User: The target is dihydrofolate reductase from Lewinellaceae.

Target sequence: MSTSRQAPQLSAIVATDRKGTIGKDGDIPWYLPADLKFFKSVTLGHPVIMGRKTFRSIGRPLPKRTNVVLTRDAFFTATGVVIAHSLAEALNHSSVLESDQSFIIGGGELYKQSLDLVSTVYLTIVDAEIEDGDAFFPKLDPADWKEVWSEAHRPHGKNELAYRFSRWERR

Starting binder: MSEEQVRALEIAEKELKEFSALEKRLKKEKSEDAKKAVASVREIKKELRKFLRFKLLMNDSFFEYKDKLEQ

Here is the predicted structure of the unmutated complex.
Amino acid sequence: MSTSRQAPQLSAIVATDRKGTIGKDGDIPWYLPADLKFFKSVTLGHPVIMGRKTFRSIGRPLPKRTNVVLTRDAFFTATGVVIAHSLAEALNHSSVLESDQSFIIGGGELYKQSLDLVSTVYLTIVDAEIEDGDAFFPKLDPADWKEVWSEAHRPHGKNELAYRFSRWERR
Amino acid sequence: MSEEQVRALEIAEKELKEFSALEKRLKKEKSEDAKKAVASVREIKKELRKFLRFKLLMNDSFFEYKDKLEQ
């Protein structure tokens, strides 16, 4: 009988406007290369788990990371990704089980579906207010979540808006 | 990363900034033509952002290049 293994840590990483909006009509109406760099630095070398719409928005598998695409479409295929048909299937894939940490990277339905299993959230708040947003990240209740680190930035270089990086851990 | 890839990224960043300025100016107008132009500008900006995100997410050396530019 094999010994049990400690479950890997599940994290989420997300950028939102001031109200938790992550998108509108398949669009993120800001360009923040510093946030994309932060996203890479946090996720590099770790499995990333995403919905099909998020994968289509990115366009190709993210380099140097196992990409798990969650979809109910039995016919969906893509070169270089792991296809999963449930969150449980994604979390039980060998690459995820063998990693210390895996990241939920969107979209809004996957964040909502997975949050009860997430122990760490990397949250970037962009100083913006999207009108008529249609995708959201759930509000982190301070009774359940503690901000353990943050870093605020004014607009600089090609980063056209102010933004704040933060890391939240479940109490 | 080639010089052509770097140049394309820089052009897209410049165009995005210019279209943002244009959108601001057009939103001050009341005509139906201006409203249609705002919608068109927003679609162009959406495509520029998609291109820029793709390039930055797919190529490690673009971040190294941008780090050097911000020094």
């Amino acid at each position: 009988m094999s010994t049990s293994r400690q479950a890997p840590q599940l994290s989420a990483i997300v950028a939102t406007d001031r109200k938790g909006t992550i998108g509108k009509d398949g669009d993120i109406p800001w360009y923040l290369p510093a946030d994309l760099k932060f996203f890479k630095s946090v996720t590099l070398g770790h499995p990333v788990i995403m919905g099909r719409k998020t994968f289509r928005s990115i366009g190709r598998p993210l380099p140097k990371r196992t990409n798990v695409v969650l979809t109910r479409d039995a016919f969906f295929t893509a070169t270089g990704v792991v296809i999963a048909h449930s969150l449980a299937e994604a979390l039980n894939h060998s690459s995820v089980l063998e990693s210390d940490q895996s990241f939920i990277i969107g979209g809004g339905e996957l964040y909502k579906q997975s949050l009860d299993l997430v122990s760490t959230v990397y949250l970037t708040i962009v100083d913006a207010e999207i009108e008529d947003g249609d995708a959201f990240f759930p509000k982190l209740d301070p009774a359940d979540w503690k901000e353990v680190w943050s870093e605020a930035h004014r607009p600089h270089g090609k980063n056209e808006l102010a933004y704040r990086f933060s890391r939240w851990e479940r109490r | 990363m080639s010089e052509e890839q770097v140049r394309a990224l820089e052009i897209a960043e410049k165009e995005l900034k210019e279209f943002s300025a244009l959108e601001k100016r057009l939103k001050k107008e009341k005509s139906e033509d201006a409203k249609k132009a705002v919608a068109s500008v927003r679609e162009i900006k959406k495509e520029l952002r998609k291109f820029l995100r793709f390039k930055l997410l797919m190529n490690d050396s673009f971040f190294e290049y941008k780090d050097k530019l911000e020094q």

Advisor: All structures and binding effects here are predictions from computer models, not measurements.

User: What does R49→W do to the binder?

Advisor: R49 forms a salt bridge with target D27, hydrogen-bonds to I28's backbone and lies against P29, W30 and Y31. The predicted effect is negative. Tryptophan keeps the packing but neither polar bond. Binder E13 and K46 also lose contacts, so its bulk may disturb neighbours.

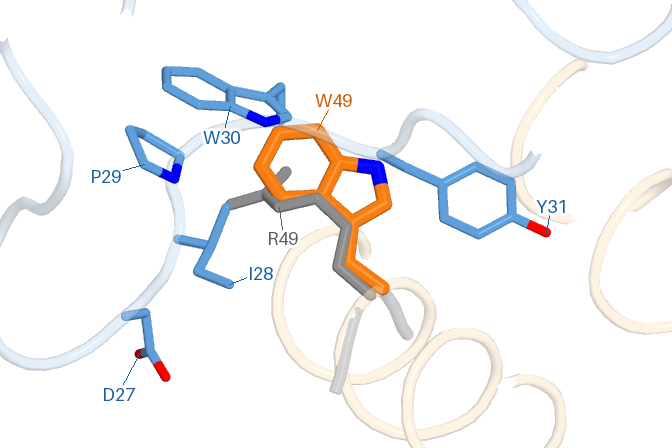
R49→W beside target D27 to Y31, with the old side chain gray, the new one orange and target residues blue. Throughout, dashed lines are the polar contacts of just the one model drawn; the text follows the consensus of the predictions, so the two can differ.

User: And E70→D?

Advisor: E70 only grazes target N159. The predicted effect is neutral. Aspartate brushes H156, G157 and K158 instead, trading one marginal contact for others.

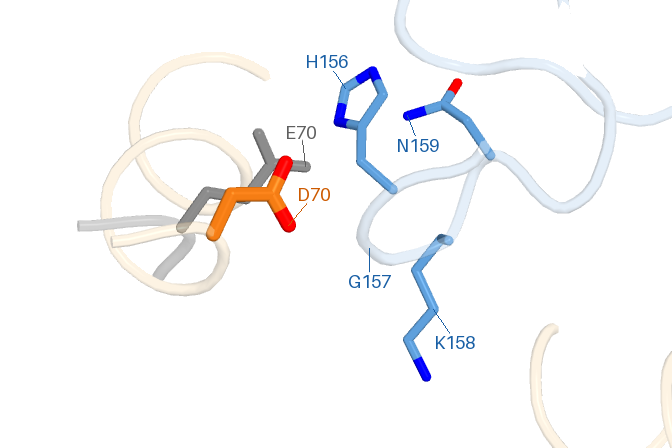
E70→D beside target H156 to N159.

User: What about F54→I?

Advisor: F54 rests on target R60. Predicted binding hardly changes. Isoleucine meets target I58 instead, perhaps an even exchange.

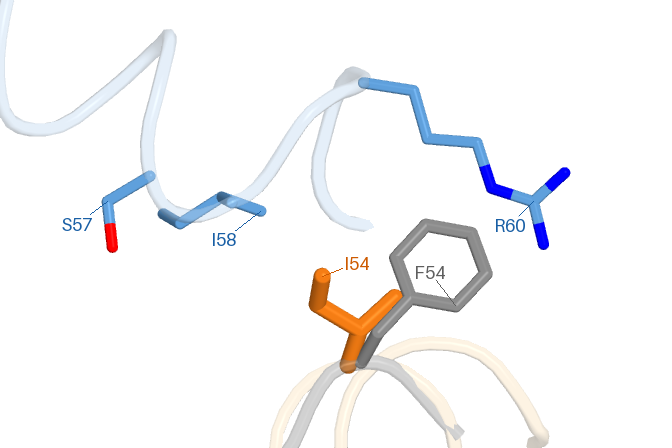
F54→I with target S57, I58 and R60.

User: How does E13→Q fare?

Advisor: E13, in the binder's first helix, hydrogen-bonds to target Y31 and packs against it and K158. This step has a negative predicted effect. Glutamine hydrogen-bonds to both but stops packing on Y31, and losing the negative charge near K158 may also cost something.

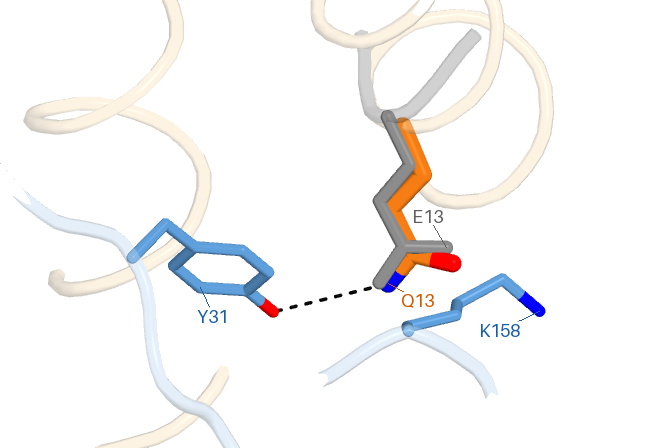
E13→Q with target Y31 and K158.

User: Suppose R53→D and D67→L come together.

Advisor: R53 hydrogen-bonds to the target's backbone at I28 and W30 and touches L36, while D67 pairs with target K37. Together their predicted effect is negative. D53 retains only L36, and L67 makes no lasting contact. Either loss could be responsible.

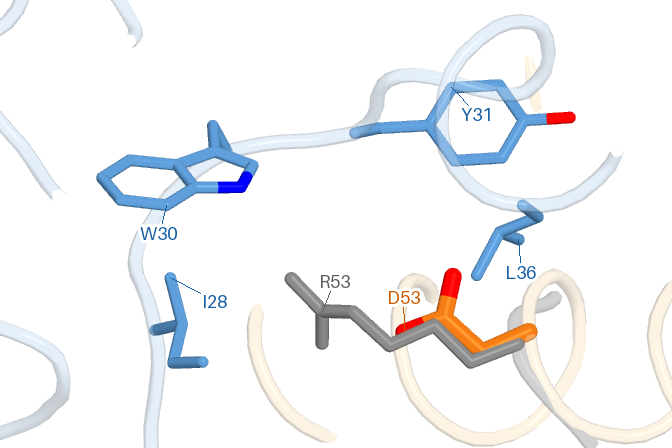
R53→D with target I28, W30, Y31 and L36.

User: What happens with K66→L?

Advisor: K66, in the binder's third helix, sits against target P33. The predicted effect is negligible. Leucine touches P33 and K158, and binder E13 and K17 gain salt bridges. The contacts don't explain why this brings no benefit, and the baseline remains the starting design.

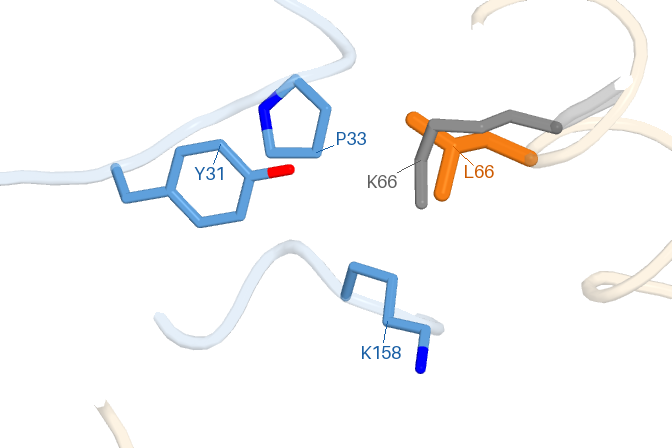
K66→L with target Y31, P33 and K158.

User: And L57→M with D60→H?

Advisor: L57 nestles against target L36, F39 and L62, while D60 touches target K40 and forms a salt bridge with K64. For the pair, the predicted effect is negative. Methionine keeps its partners and adds I58, whereas histidine hydrogen-bonds to K40 but loses the salt bridge. The missing charge is a plausible, untested cause.

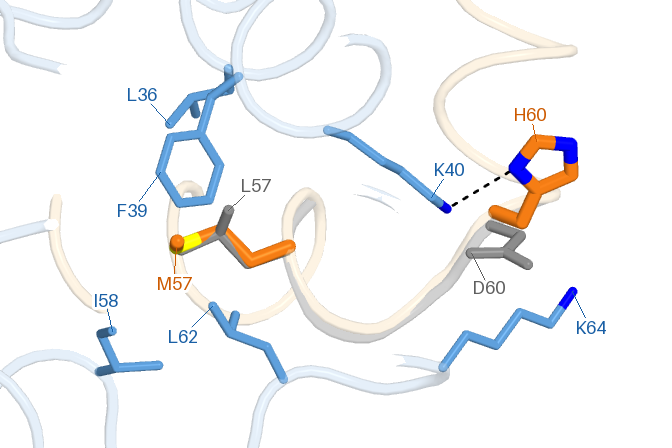
L57→M and D60→H with target L36, F39, K40, I58, L62 and K64.

User: What does R49→Q do?

Advisor: It replaces the arginine lying along the target's D27 to Y31 loop. The predicted effect is neutral. Glutamine touches only W30, but binder K46 and K50 form salt bridges with target D27, which may compensate.

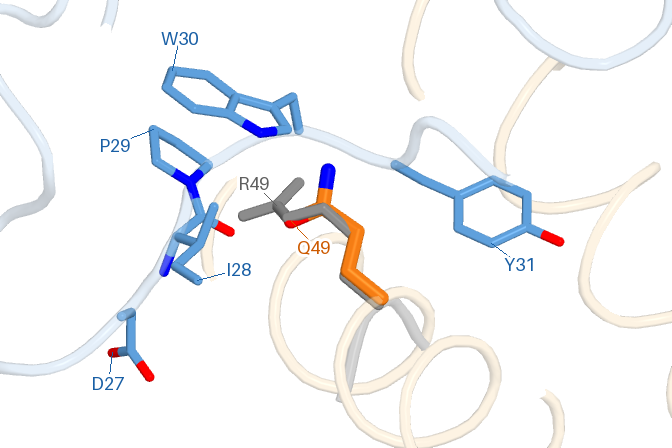
R49→Q with target D27 to Y31.

User: How about R53→Y plus L57→W?

Advisor: R53 bonds to the target loop's backbone, and L57 meets target L36, F39 and L62. The predicted effect is strongly negative. Tyrosine contacts I28, W30, Y31 and L36, while tryptophan leaves L36 and F39 for I28 and I58, keeping L62. Two large rings may fit poorly here, though their effects can't be separated.

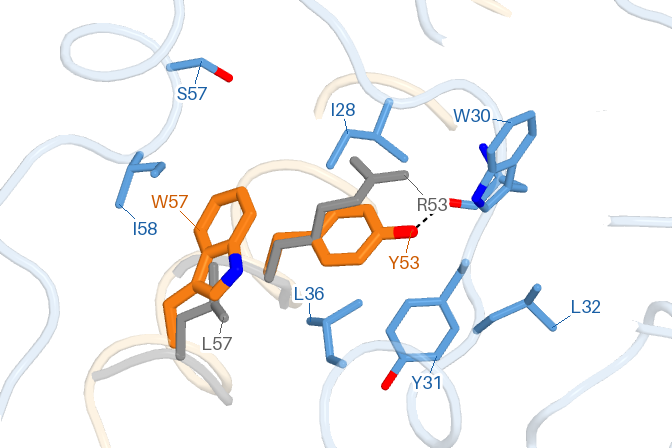
L57→W and R53→Y with target I28, W30, Y31, L32, L36, S57 and I58.

User: And R49→Y?

Advisor: Again the arginine bridging to target D27 and covering P29 to Y31 is replaced. No clear effect is predicted. Tyrosine preserves the packing and hydrogen-bonds to P29's backbone. Arginine's salt bridge seems dispensable, and this smaller ring may fit more easily than tryptophan.

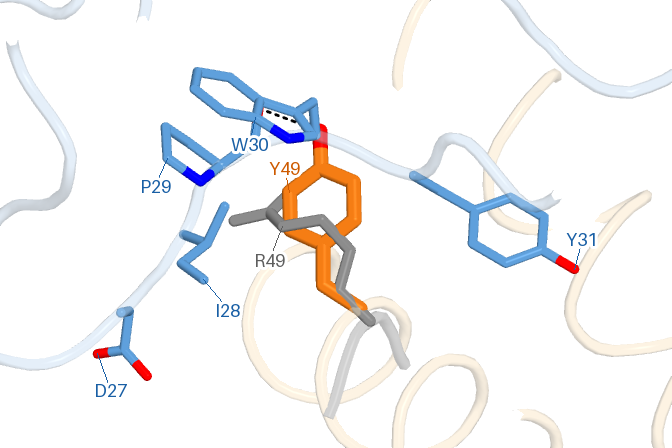
R49→Y with target D27 to Y31.

User: What about R53→S alone?

Advisor: R53 reaches target I28, W30 and L36. The predicted effect comes out negative. Serine scarcely reaches L36, and is probably too short to replace the lost bonds with packing.

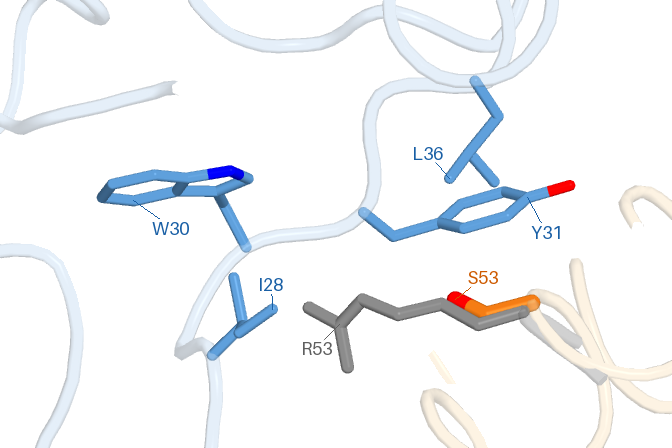
R53→S with target I28, W30, Y31 and L36.

User: What if L9→F accompanies R53→I?

Advisor: L9, in the first helix, has no persistent target contact, and R53 has its two backbone bonds and its contact with target L36. The predicted effect is positive, and this becomes the baseline. F9 only skims target Y31, while I53 packs against I28 and L36. Compact hydrophobic packing may outweigh the lost hydrogen bonds, but neither substitution is tested alone.

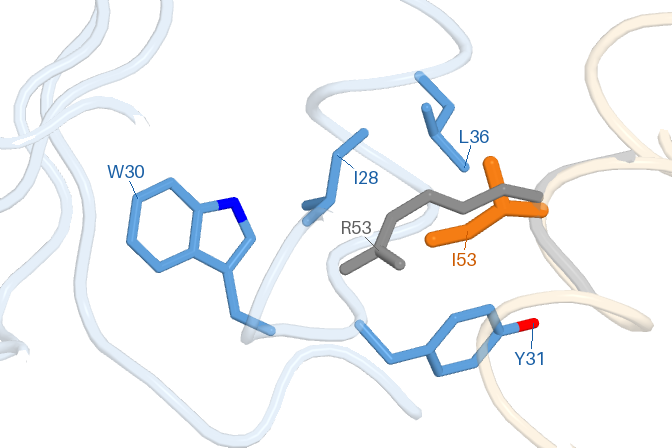
R53→I with target I28, W30, Y31 and L36.

User: What does K66→L do on this baseline?

Advisor: Here K66 has no stable contact with the target. The predicted effect is strongly positive, so L66 joins F9 and I53 in the baseline. Leucine settles on target P33, binder E13 gains a salt bridge to K158, and binder E70 engages H156 and G157. Leucine suits proline's nonpolar ring and may supply a contact that lysine still made in the starting design, where the same substitution is neutral.

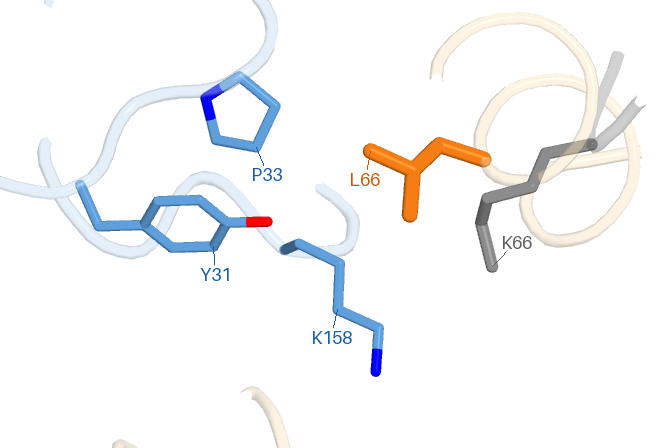
K66→L with target Y31, P33 and K158.

User: And F54→I in this setting?

Advisor: F54 still leans on target R60. The predicted effect is again neutral, and F54 stays. Isoleucine only brushes target S57 and I58, and binder L57 loses I58, suggesting these contacts contribute little.

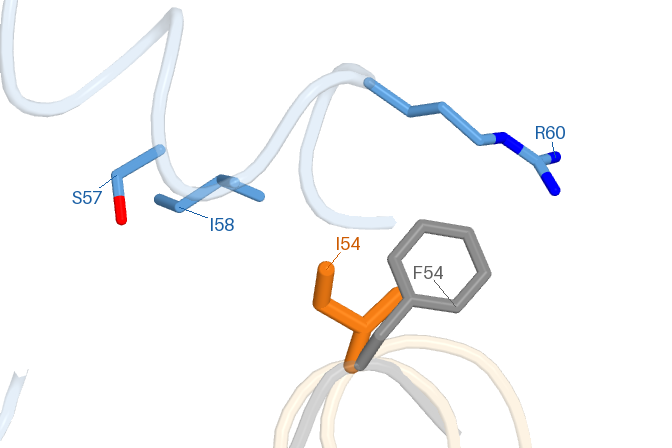
F54→I with target S57, I58 and R60.

User: How do E13→D and K46→E fare?

Advisor: E13 now bonds to both Y31 and K158 of the target, and K46 lies against target D27. A large negative effect is predicted. The shorter D13 keeps K158 but loses Y31, while E46 puts like charge beside D27. Lost reach and repulsion could both contribute.

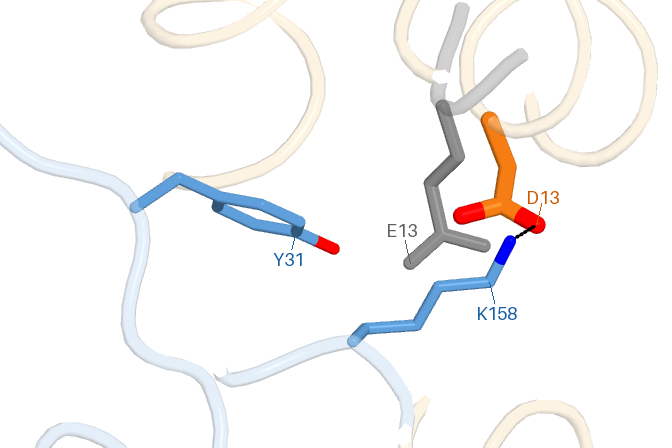
E13→D with target Y31 and K158.

User: What about F9→H with L16→Y?

Advisor: F9 grazes target Y31, and L16 packs against it. Their replacement has a strongly negative predicted effect. Both new residues make much the same contacts, which leaves the result unexplained, though added polarity or bulk might matter.

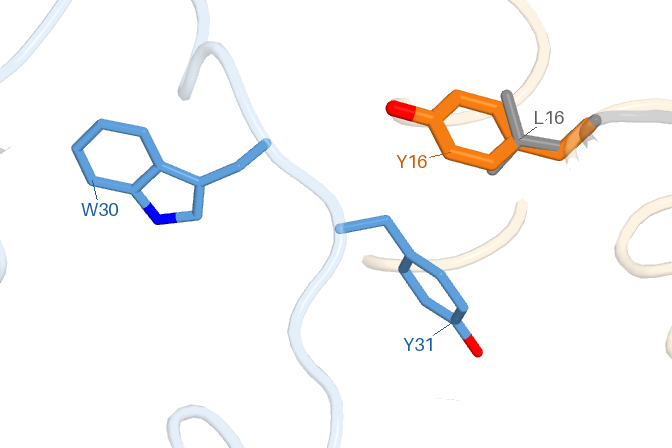
L16→Y with target W30 and Y31.

User: And K17→F with L56→N?

Advisor: K17 hardly reaches target E160, whereas L56 sits among target Y31, P33 and L36. The predicted effect is markedly negative. F17 packs on K158 and E160. N56 keeps L36 and hydrogen-bonds to K40 but abandons Y31 and P33, while binder D60 loses K40 and L66 loses P33. A polar side chain probably suits this hydrophobic patch poorly.

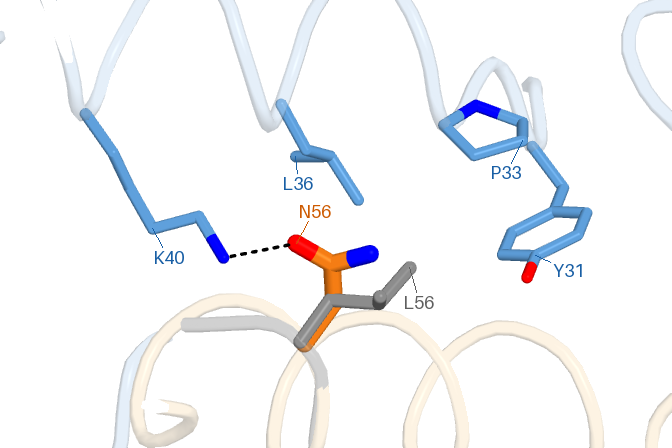
L56→N with target Y31, P33, L36 and K40.

User: What about K17→L with L56→V?

Advisor: The same residues change, K17 near target E160 and L56 on target Y31, P33 and L36. Here too the predicted effect is strongly negative. L17 touches E160, valine reaches only L36, and binder E13 loses its salt bridge. Leucine's reach at 56 seems important, although both steps also remove K17.

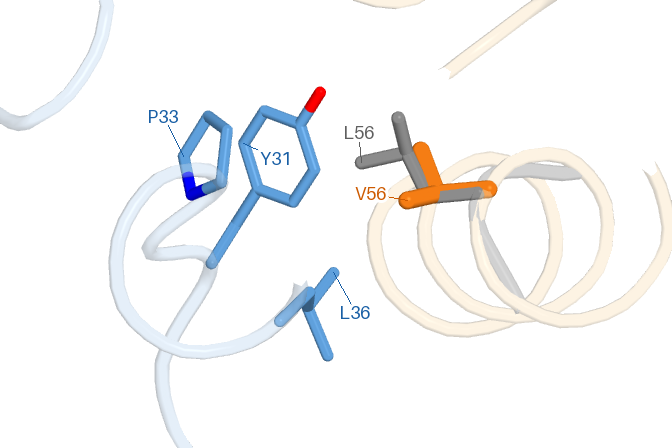
L56→V with target Y31, P33 and L36.

User: Which design comes out best, and what does this target want?

Advisor: The best carries L9→F, R53→I and K66→L, and is predicted to bind far better than the start.

Final binder: MSEEQVRAFEIAEKELKEFSALEKRLKKEKSEDAKKAVASVREIKKELRKFLIFKLLMNDSFFEYLDKLEQ

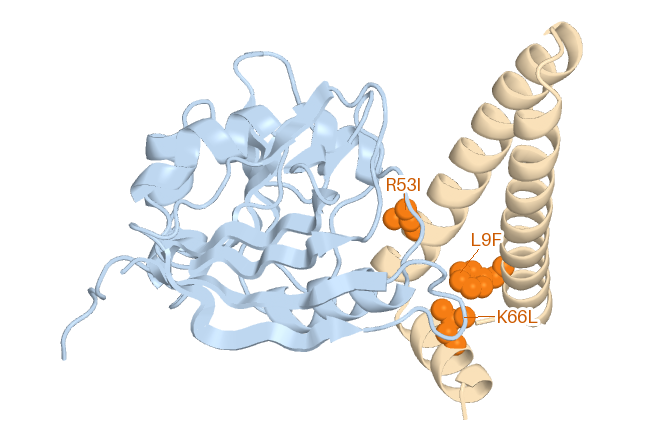
The final complex, with the target pale blue, the binder pale orange and the changed side chains as orange spheres.

The predictions favor medium-sized hydrophobic side chains at the centre: binder I53 on target I28 and L36, L56 on Y31, P33 and L36, L57 on F39, I58 and L62, and L66 on P33 when F9 and I53 are present. Binder L16 and L52 also cover target Y31, and F63 covers L36.

Around the edge, they favor complementary charges: binder E13, long enough to reach both target Y31 and K158, with D60 and D67 facing target K40 and K37. Binder position 49 tolerates glutamine or tyrosine, 54 tolerates isoleucine, and 70 accepts aspartate in the starting design.

They disfavor tryptophan at 49, serine at 53 and glutamine at 13. Paired substitutions also caution, less firmly, against large rings at 53 and 57, short or polar residues at 56, added polarity at 9 and 16, and negative charge beside target D27.